User: What surface does this minibinder cover on its target, a GNAT family N-acetyltransferase from Brochothrix?

Target: MTVIKINHTNAEELAIVKNIRAKVFVEEQNFSPDEDNDGKESECEHFLAYDDETGHPVATGRLYIHDNLGKVQRICVLKEGRGKGFGREIILAIEKSAKEDQLDGLYLSAQEHAVLFYEKLGFVATSGERYLDMGGIWHVDMEYKIPVYS

Starting binder: SEEEEIREYFYRELDAAEPEELGNVIVRVLRKIYAEYGEEAADEYSRKALERFERVAEENGLDDLIFSQRN

The predicted pose of the binder on its target:
Amino acid sequence: MTVIKINHTNAEELAIVKNIRAKVFVEEQNFSPDEDNDGKESECEHFLAYDDETGHPVATGRLYIHDNLGKVQRICVLKEGRGKGFGREIILAIEKSAKEDQLDGLYLSAQEHAVLFYEKLGFVATSGERYLDMGGIWHVDMEYKIPVYS
Amino acid sequence: SEEEEIREYFYRELDAAEPEELGNVIVRVLRKIYAEYGEEAADEYSRKALERFERVAEENGLDDLIFSQRN
């Protein structure tokens, strides 16, 4: 599998990213397109994973960088890519990019059932309790600390 | 009854889900329960969904059906 970081000004690659998000978030999870499109694509690093066996793009994620922190967002895997480790590889690529960018750390709002997955990848829940988003899904805030000495 | 309708909907959808699809099905189902029946019902079923997901993930070794979404 191959994970690339894409430039948001590349219209073809950004369209692939948005298509994957639409299939998972809008079509499968019943989010409105307005919930996915928040106007922040130019403020993010975008990641795209390809299945080397098919040549198809199957997973994406984005990293919103602000105040020298990275917020991990919009992680999703197409049905055809599930169960093959693409979600893990996207997160690992984001972690690598954050270290290269010398960010202070990463954080995310995990859907409650996803906490174990992120824990296996080096995230830890913060001391906060679970909380409900506007759409009725419980979340837990998690962080990934970036070592000062690598 | 309303309680029976929610329970039948929830288990029908989750029982039909393939293991690698369960995370996405949970999100869709819980969002609908919240929209139609409110927070208390969504909270009750969120705990049931977590129990199911953890069991299925343990049995199947699912590492990669994970996403986060924020507005």

Model: Two binder helices cover target Glu28 to Glu35, Arg82, His113 and Arg130 to Trp138, while the binder's tail reaches target Phe117 and Arg74. All structures and binding outcomes here are computed predictions, not measurements. Each mutant is compared with the template, the best design so far.

User: What happens with binder Asn24 to Trp, Val27 to Tyr and Asp43 to Asn?

Model: A predicted loss. Both rings find new packing, but position 24 gives up hydrogen bonds to target Glu28 and Gln29, and position 43 its salt bridge to target Arg130. Bulk may compensate poorly for those polar links.

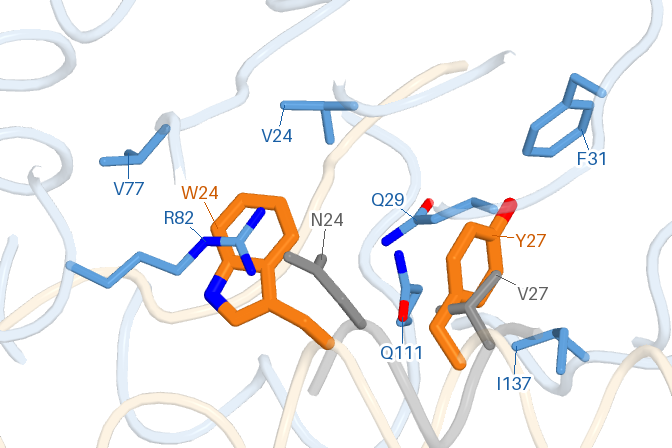
Val27 to Tyr and Asn24 to Trp near target Gln29 and Arg82, with old side chains gray, new ones orange and target residues blue. Each close-up shows one of several predicted models, with close polar atoms joined by dashes; the text goes by what most predictions agree on, which may be fewer bonds.

User: Arg70 to Phe and Asn71 to Lys?

Model: No predicted change. Phe70 keeps the backbone bond to target Arg74 and adds packing against Phe25 and Phe31, while Lys71 reaches target Asp133. The added contacts leave the tie unexplained.

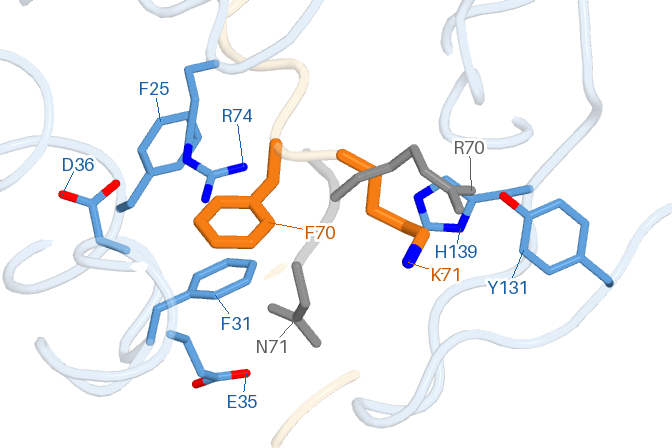
Arg70 to Phe and Asn71 to Lys near target Phe25, Phe31 and Tyr131.

User: Ile66 to Ala with Ser68 to Asn?

Model: This scores level with the template. Position 66 leaves target Ala114 and Phe117, while Asn68 hydrogen-bonds to the target's Val77 backbone, perhaps an even trade.

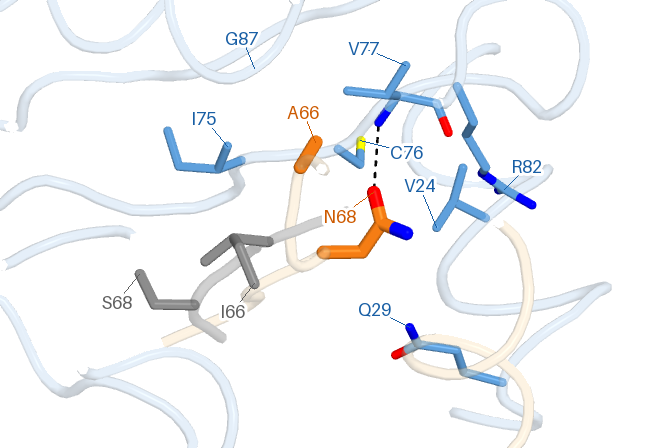
Ser68 to Asn and Ile66 to Ala near target Cys76 and Val77.

User: Glu21 to Asn and Arg28 to Asn?

Model: The prediction holds steady. Position 21 swaps its salt bridge with target Arg82 for a hydrogen bond and sheds a possible repulsion from target Glu28. Position 28 largely withdraws from target Gln29.

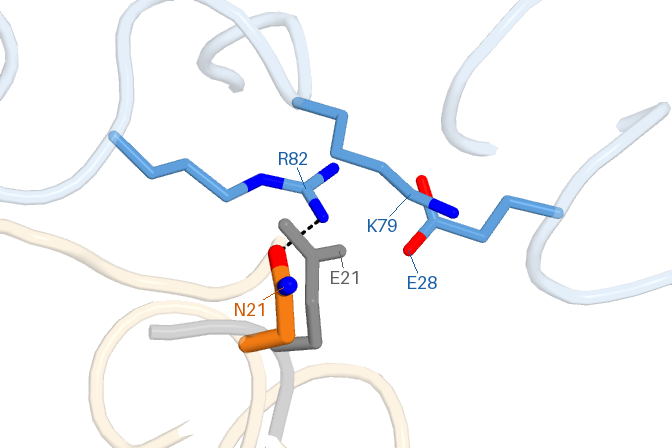
Glu21 to Asn beside target Glu28, Lys79 and Arg82.

User: Val27 to Ser, Glu39 to Gly and Phe67 to Tyr?

Model: The mutant scores below the template. Positions 27 and 39 lose target Ile137 and Leu132 respectively, which may outweigh Tyr67's new backbone bond to target Val77.

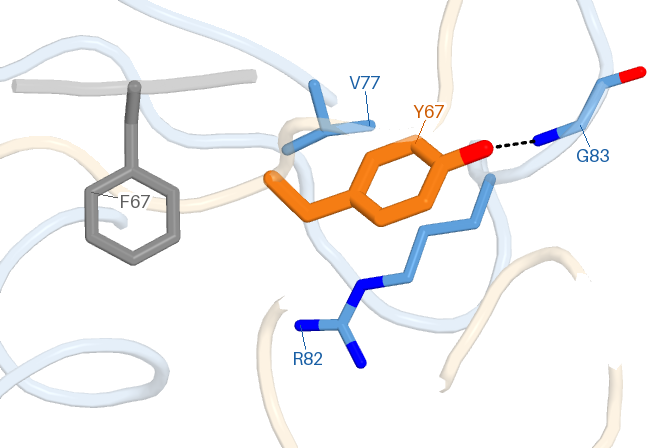
Phe67 to Tyr beside target Val77 and Arg82.

User: How about Glu21 to Phe, Arg28 to Met and Glu39 to Ala?

Model: They bring a predicted loss. Phe21 still lies against target Arg82 but cannot form a salt bridge, and Met28 and Ala39 only graze their former partners.

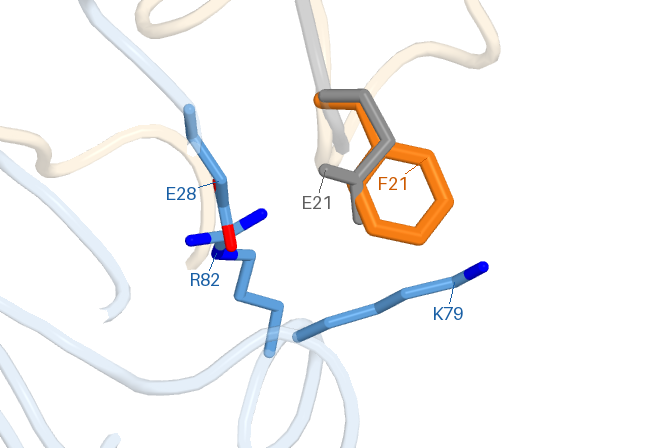
Glu21 to Phe beside target Lys79 and Arg82.

User: Glu21 to Leu, Arg47 to Gln and Leu50 to Ile?

Model: A large predicted loss. Leu21 loses target Arg82 altogether. Gln47 removes a like charge near target Arg130, and Ile50 retains target Glu112 and His113, so the contacts hardly explain the size.

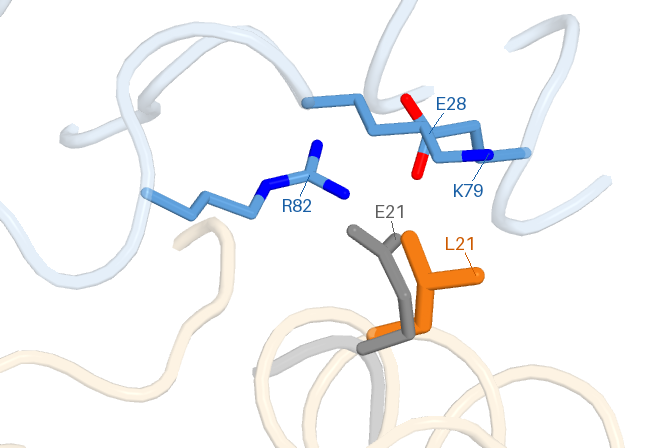
Glu21 to Leu near target Lys79 and Arg82.

User: Leu30 to Phe, Ser46 to Glu and Phe67 to Leu?

Model: That scores below the template. Phe30 retains target Ile137, and Leu67 settles closer against target Tyr118. Glu46 replaces serine's hydrogen bonds with a salt bridge to target Arg130, but nearby target Glu112 may repel it.

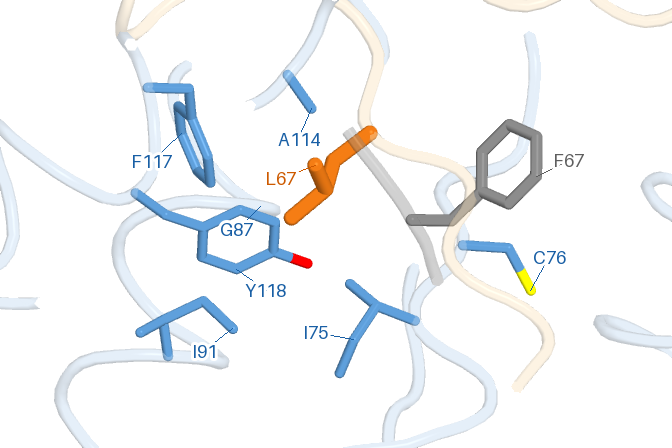
Phe67 to Leu among target Ile75, Phe117 and Tyr118.

User: Arg31 to Phe with Leu65 to Ser?

Model: The result is a predicted loss. The ring still meets target Phe31 but lacks arginine's salt bridge to target Glu35 and hydrogen bond to the Gln29 backbone. Position 65 has no lasting contact either way, making position 31 the likelier cause.

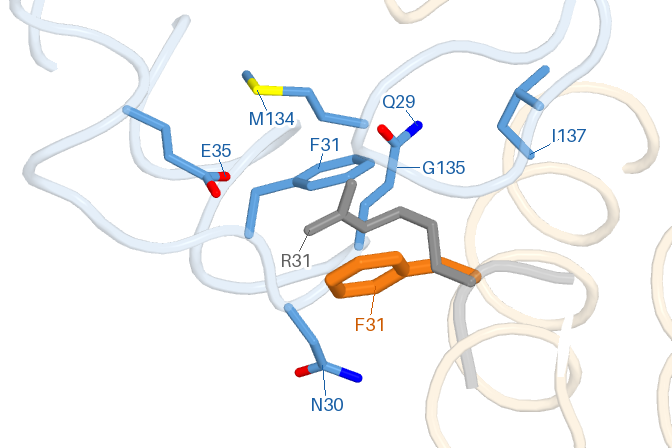
Arg31 to Phe near target Gln29, Phe31 and Glu35.

User: Val27 to Ile and Ser68 to Phe?

Model: A predicted tie. Ile27 adds target Gln111 and His113, and Phe68 joins target Phe25 and Phe31. Binder Arg31 loses its salt bridge, possibly offsetting that packing.

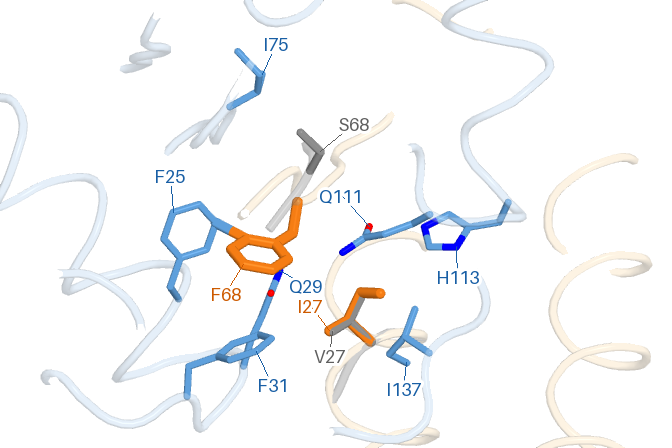
Ser68 to Phe and Val27 to Ile near target Phe25, Gln111 and His113.

User: Lys32 to Glu, Phe53 to Tyr and Arg70 to Pro?

Model: It scores about the same. Pro70 gains target Phe25 and Phe31, Tyr53 eases off target His113, and Glu32 only brushes target Asn30. Binder Asp63 also loses its salt bridge to target Lys120.

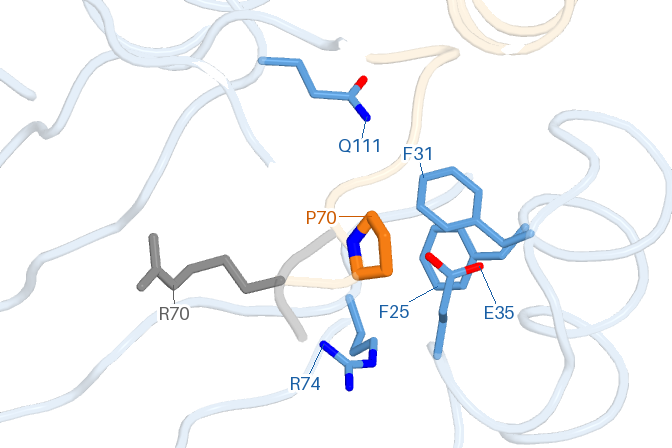
Arg70 to Pro near target Phe25, Phe31 and Arg74.

User: Arg31 to Tyr, Asp43 to Glu and Leu50 to Phe?

Model: This scores far below the template. Tyr31 forfeits arginine's polar links, and Glu43, though still acidic, loses the bonds to target Arg130 and Trp138, suggesting that length matters. Phe50 keeps leucine's partners.

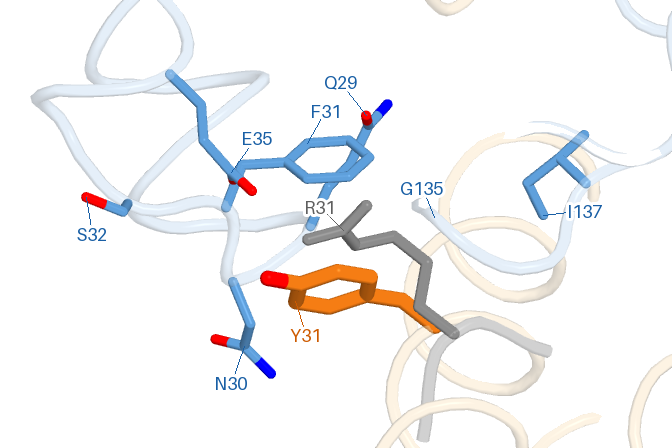
Arg31 to Tyr near target Phe31, Glu35 and Gly135.

User: What about Leu30 to Thr, Arg31 to Leu and Asp63 to Ala?

Model: The predicted loss is large. Thr30 and Leu31 still touch target Ile137, but salt bridges to target Glu35 and Lys120 vanish together, and packing probably cannot replace them.

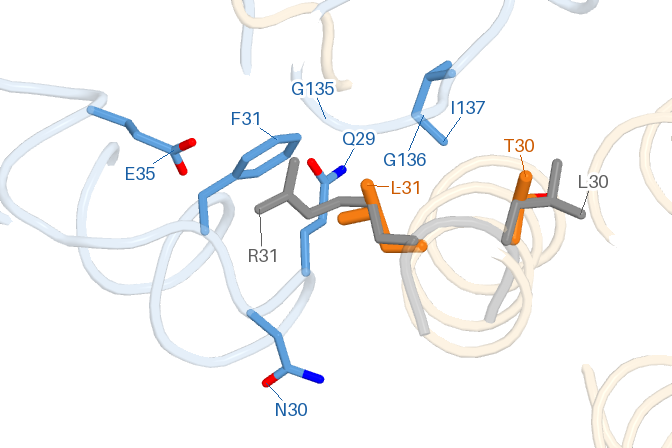
Arg31 to Leu and Leu30 to Thr near target Glu35 and Ile137.

User: Glu21 to Ile, Ser46 to Asp and Phe67 to Trp?

Model: A predicted loss. Trp67 gains a hydrogen bond to target Gln111, but Ile21 loses target Arg82. Asp46 pairs with target Arg130 while sitting near Glu112, perhaps unfavorably.

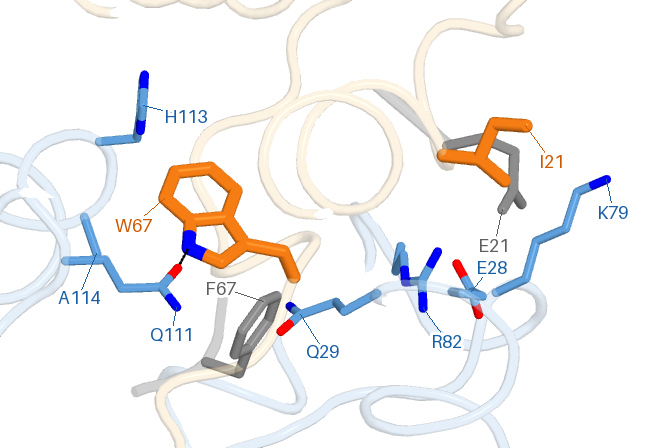
Phe67 to Trp and Glu21 to Ile near target Gln111 and Lys79.

User: Gly23 to Tyr, Arg31 to Leu and Phe67 to Tyr?

Model: The mutant scores far below the template. The tyrosines add hydrogen bonds to target Gln111 and Val77, but Leu31 drops arginine's polar links and binder Val27 loses target Ile137, which may matter more.

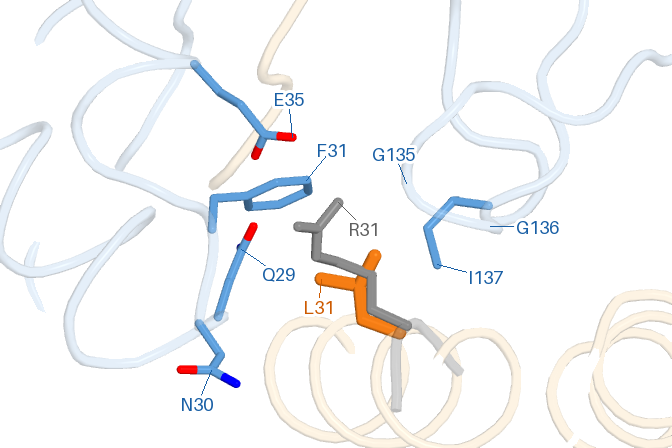
Arg31 to Leu near target Gln29, Phe31 and Glu35.

User: Asn24 to Ser, Leu30 to Gln and Phe67 to Leu?

Model: A predicted gain, making this the template. The smaller Ser24 preserves hydrogen bonds to target Glu28 and Gln29 and adds packing against Glu28. Gln30 retains target Ile137, and Leu67 firms up contact with target Tyr118. Leu67 also appeared in a losing mutant, and no mutation earns individual credit.

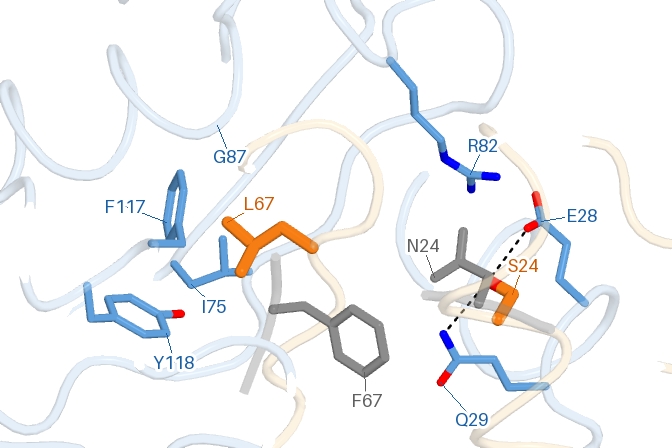
Phe67 to Leu and Asn24 to Ser near target Tyr118, Glu28 and Gln29.

User: Gly23 to Gln, Leu67 to Ser and Arg70 to Phe?

Model: This scores above the template and replaces it. Gln23 hydrogen-bonds to target Gln111 and His113, across a gap glycine left open. Ser67 trades target Tyr118 for hydrogen bonds to Val77 and Arg82. Phe70 adds target Phe25 and removes a positive charge beside target Arg74. It was part of an earlier tie, so the combination may matter.

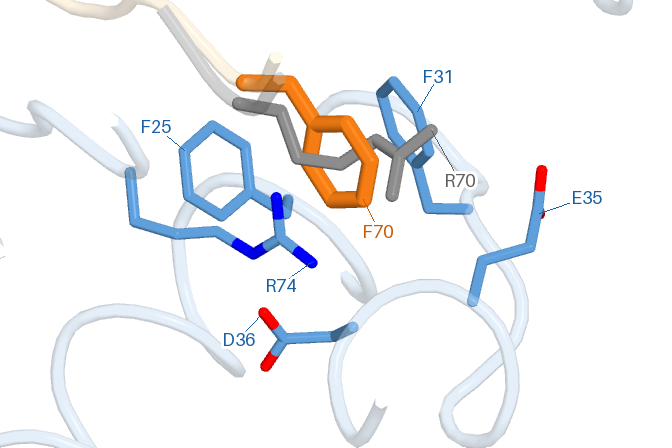
Arg70 to Phe among target Phe25, Phe31 and Arg74.

User: Glu20 to Gln and Asn71 to Glu?

Model: The pair gives a predicted gain and is kept. Gln20 holds target Arg82 as before, while Glu71 loses hydrogen bonds to target Asp133 and His139 and puts a like charge near Asp133. Those contacts do not explain the gain; binder Arg31's new backbone bond to target Gly135 might contribute.

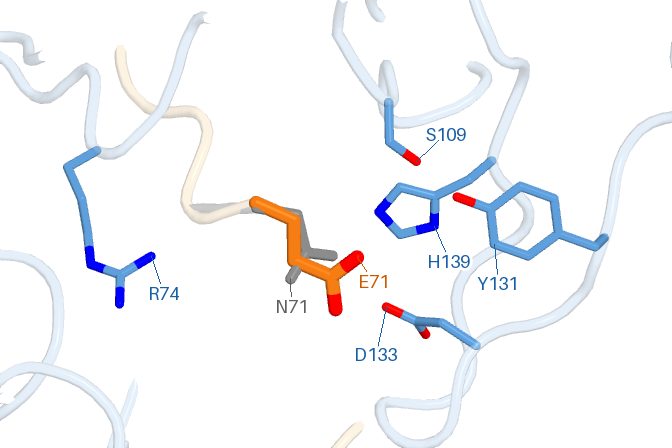
Asn71 to Glu near target Asp133 and His139.

User: Which design is best overall?

Model: That last mutant, whose confidently predicted interface scores far above the start. It carries Gln20, Gln23, Ser24, Gln30, Ser67, Phe70 and Glu71.

Final binder: SEEEEIREYFYRELDAAEPQELQSVIVRVQRKIYAEYGEEAADEYSRKALERFERVAEENGLDDLISSQFE

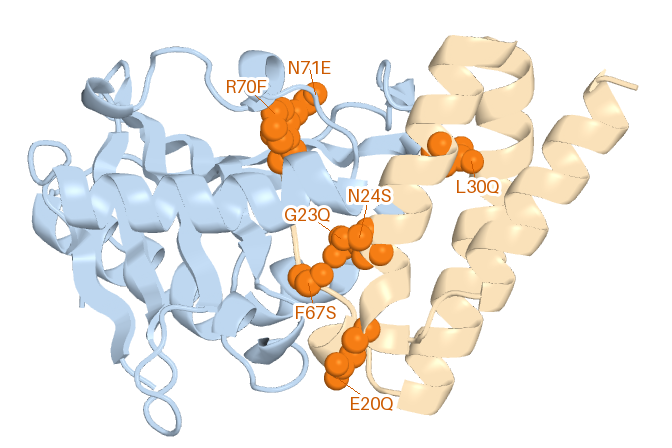
The final complex, with the target pale blue, the binder pale orange and changed side chains as orange spheres.

User: What does this target want from a binder?

Model: Mutations came in groups, so these preferences are inferred. On the binder's helices, the predictions favor Arg31 reaching target Glu35, a small polar residue at 24 for target Glu28 and Gln29, and Gln23 for target Gln111 and His113. They also favor valine or isoleucine at 27 against target Ile137, Leu50 against His113, and Asp43 and Ser46 hydrogen-bonding to target Trp138.

In the tail, they favor backbone bonds along target Arg74 to Val77, with a small Ser67 and an aromatic Phe70 against the target's phenylalanines.

They argue against replacing binder Arg31, hydrophobic residues at 21 and acids at 46: every mutant with one of those changes shows a predicted loss.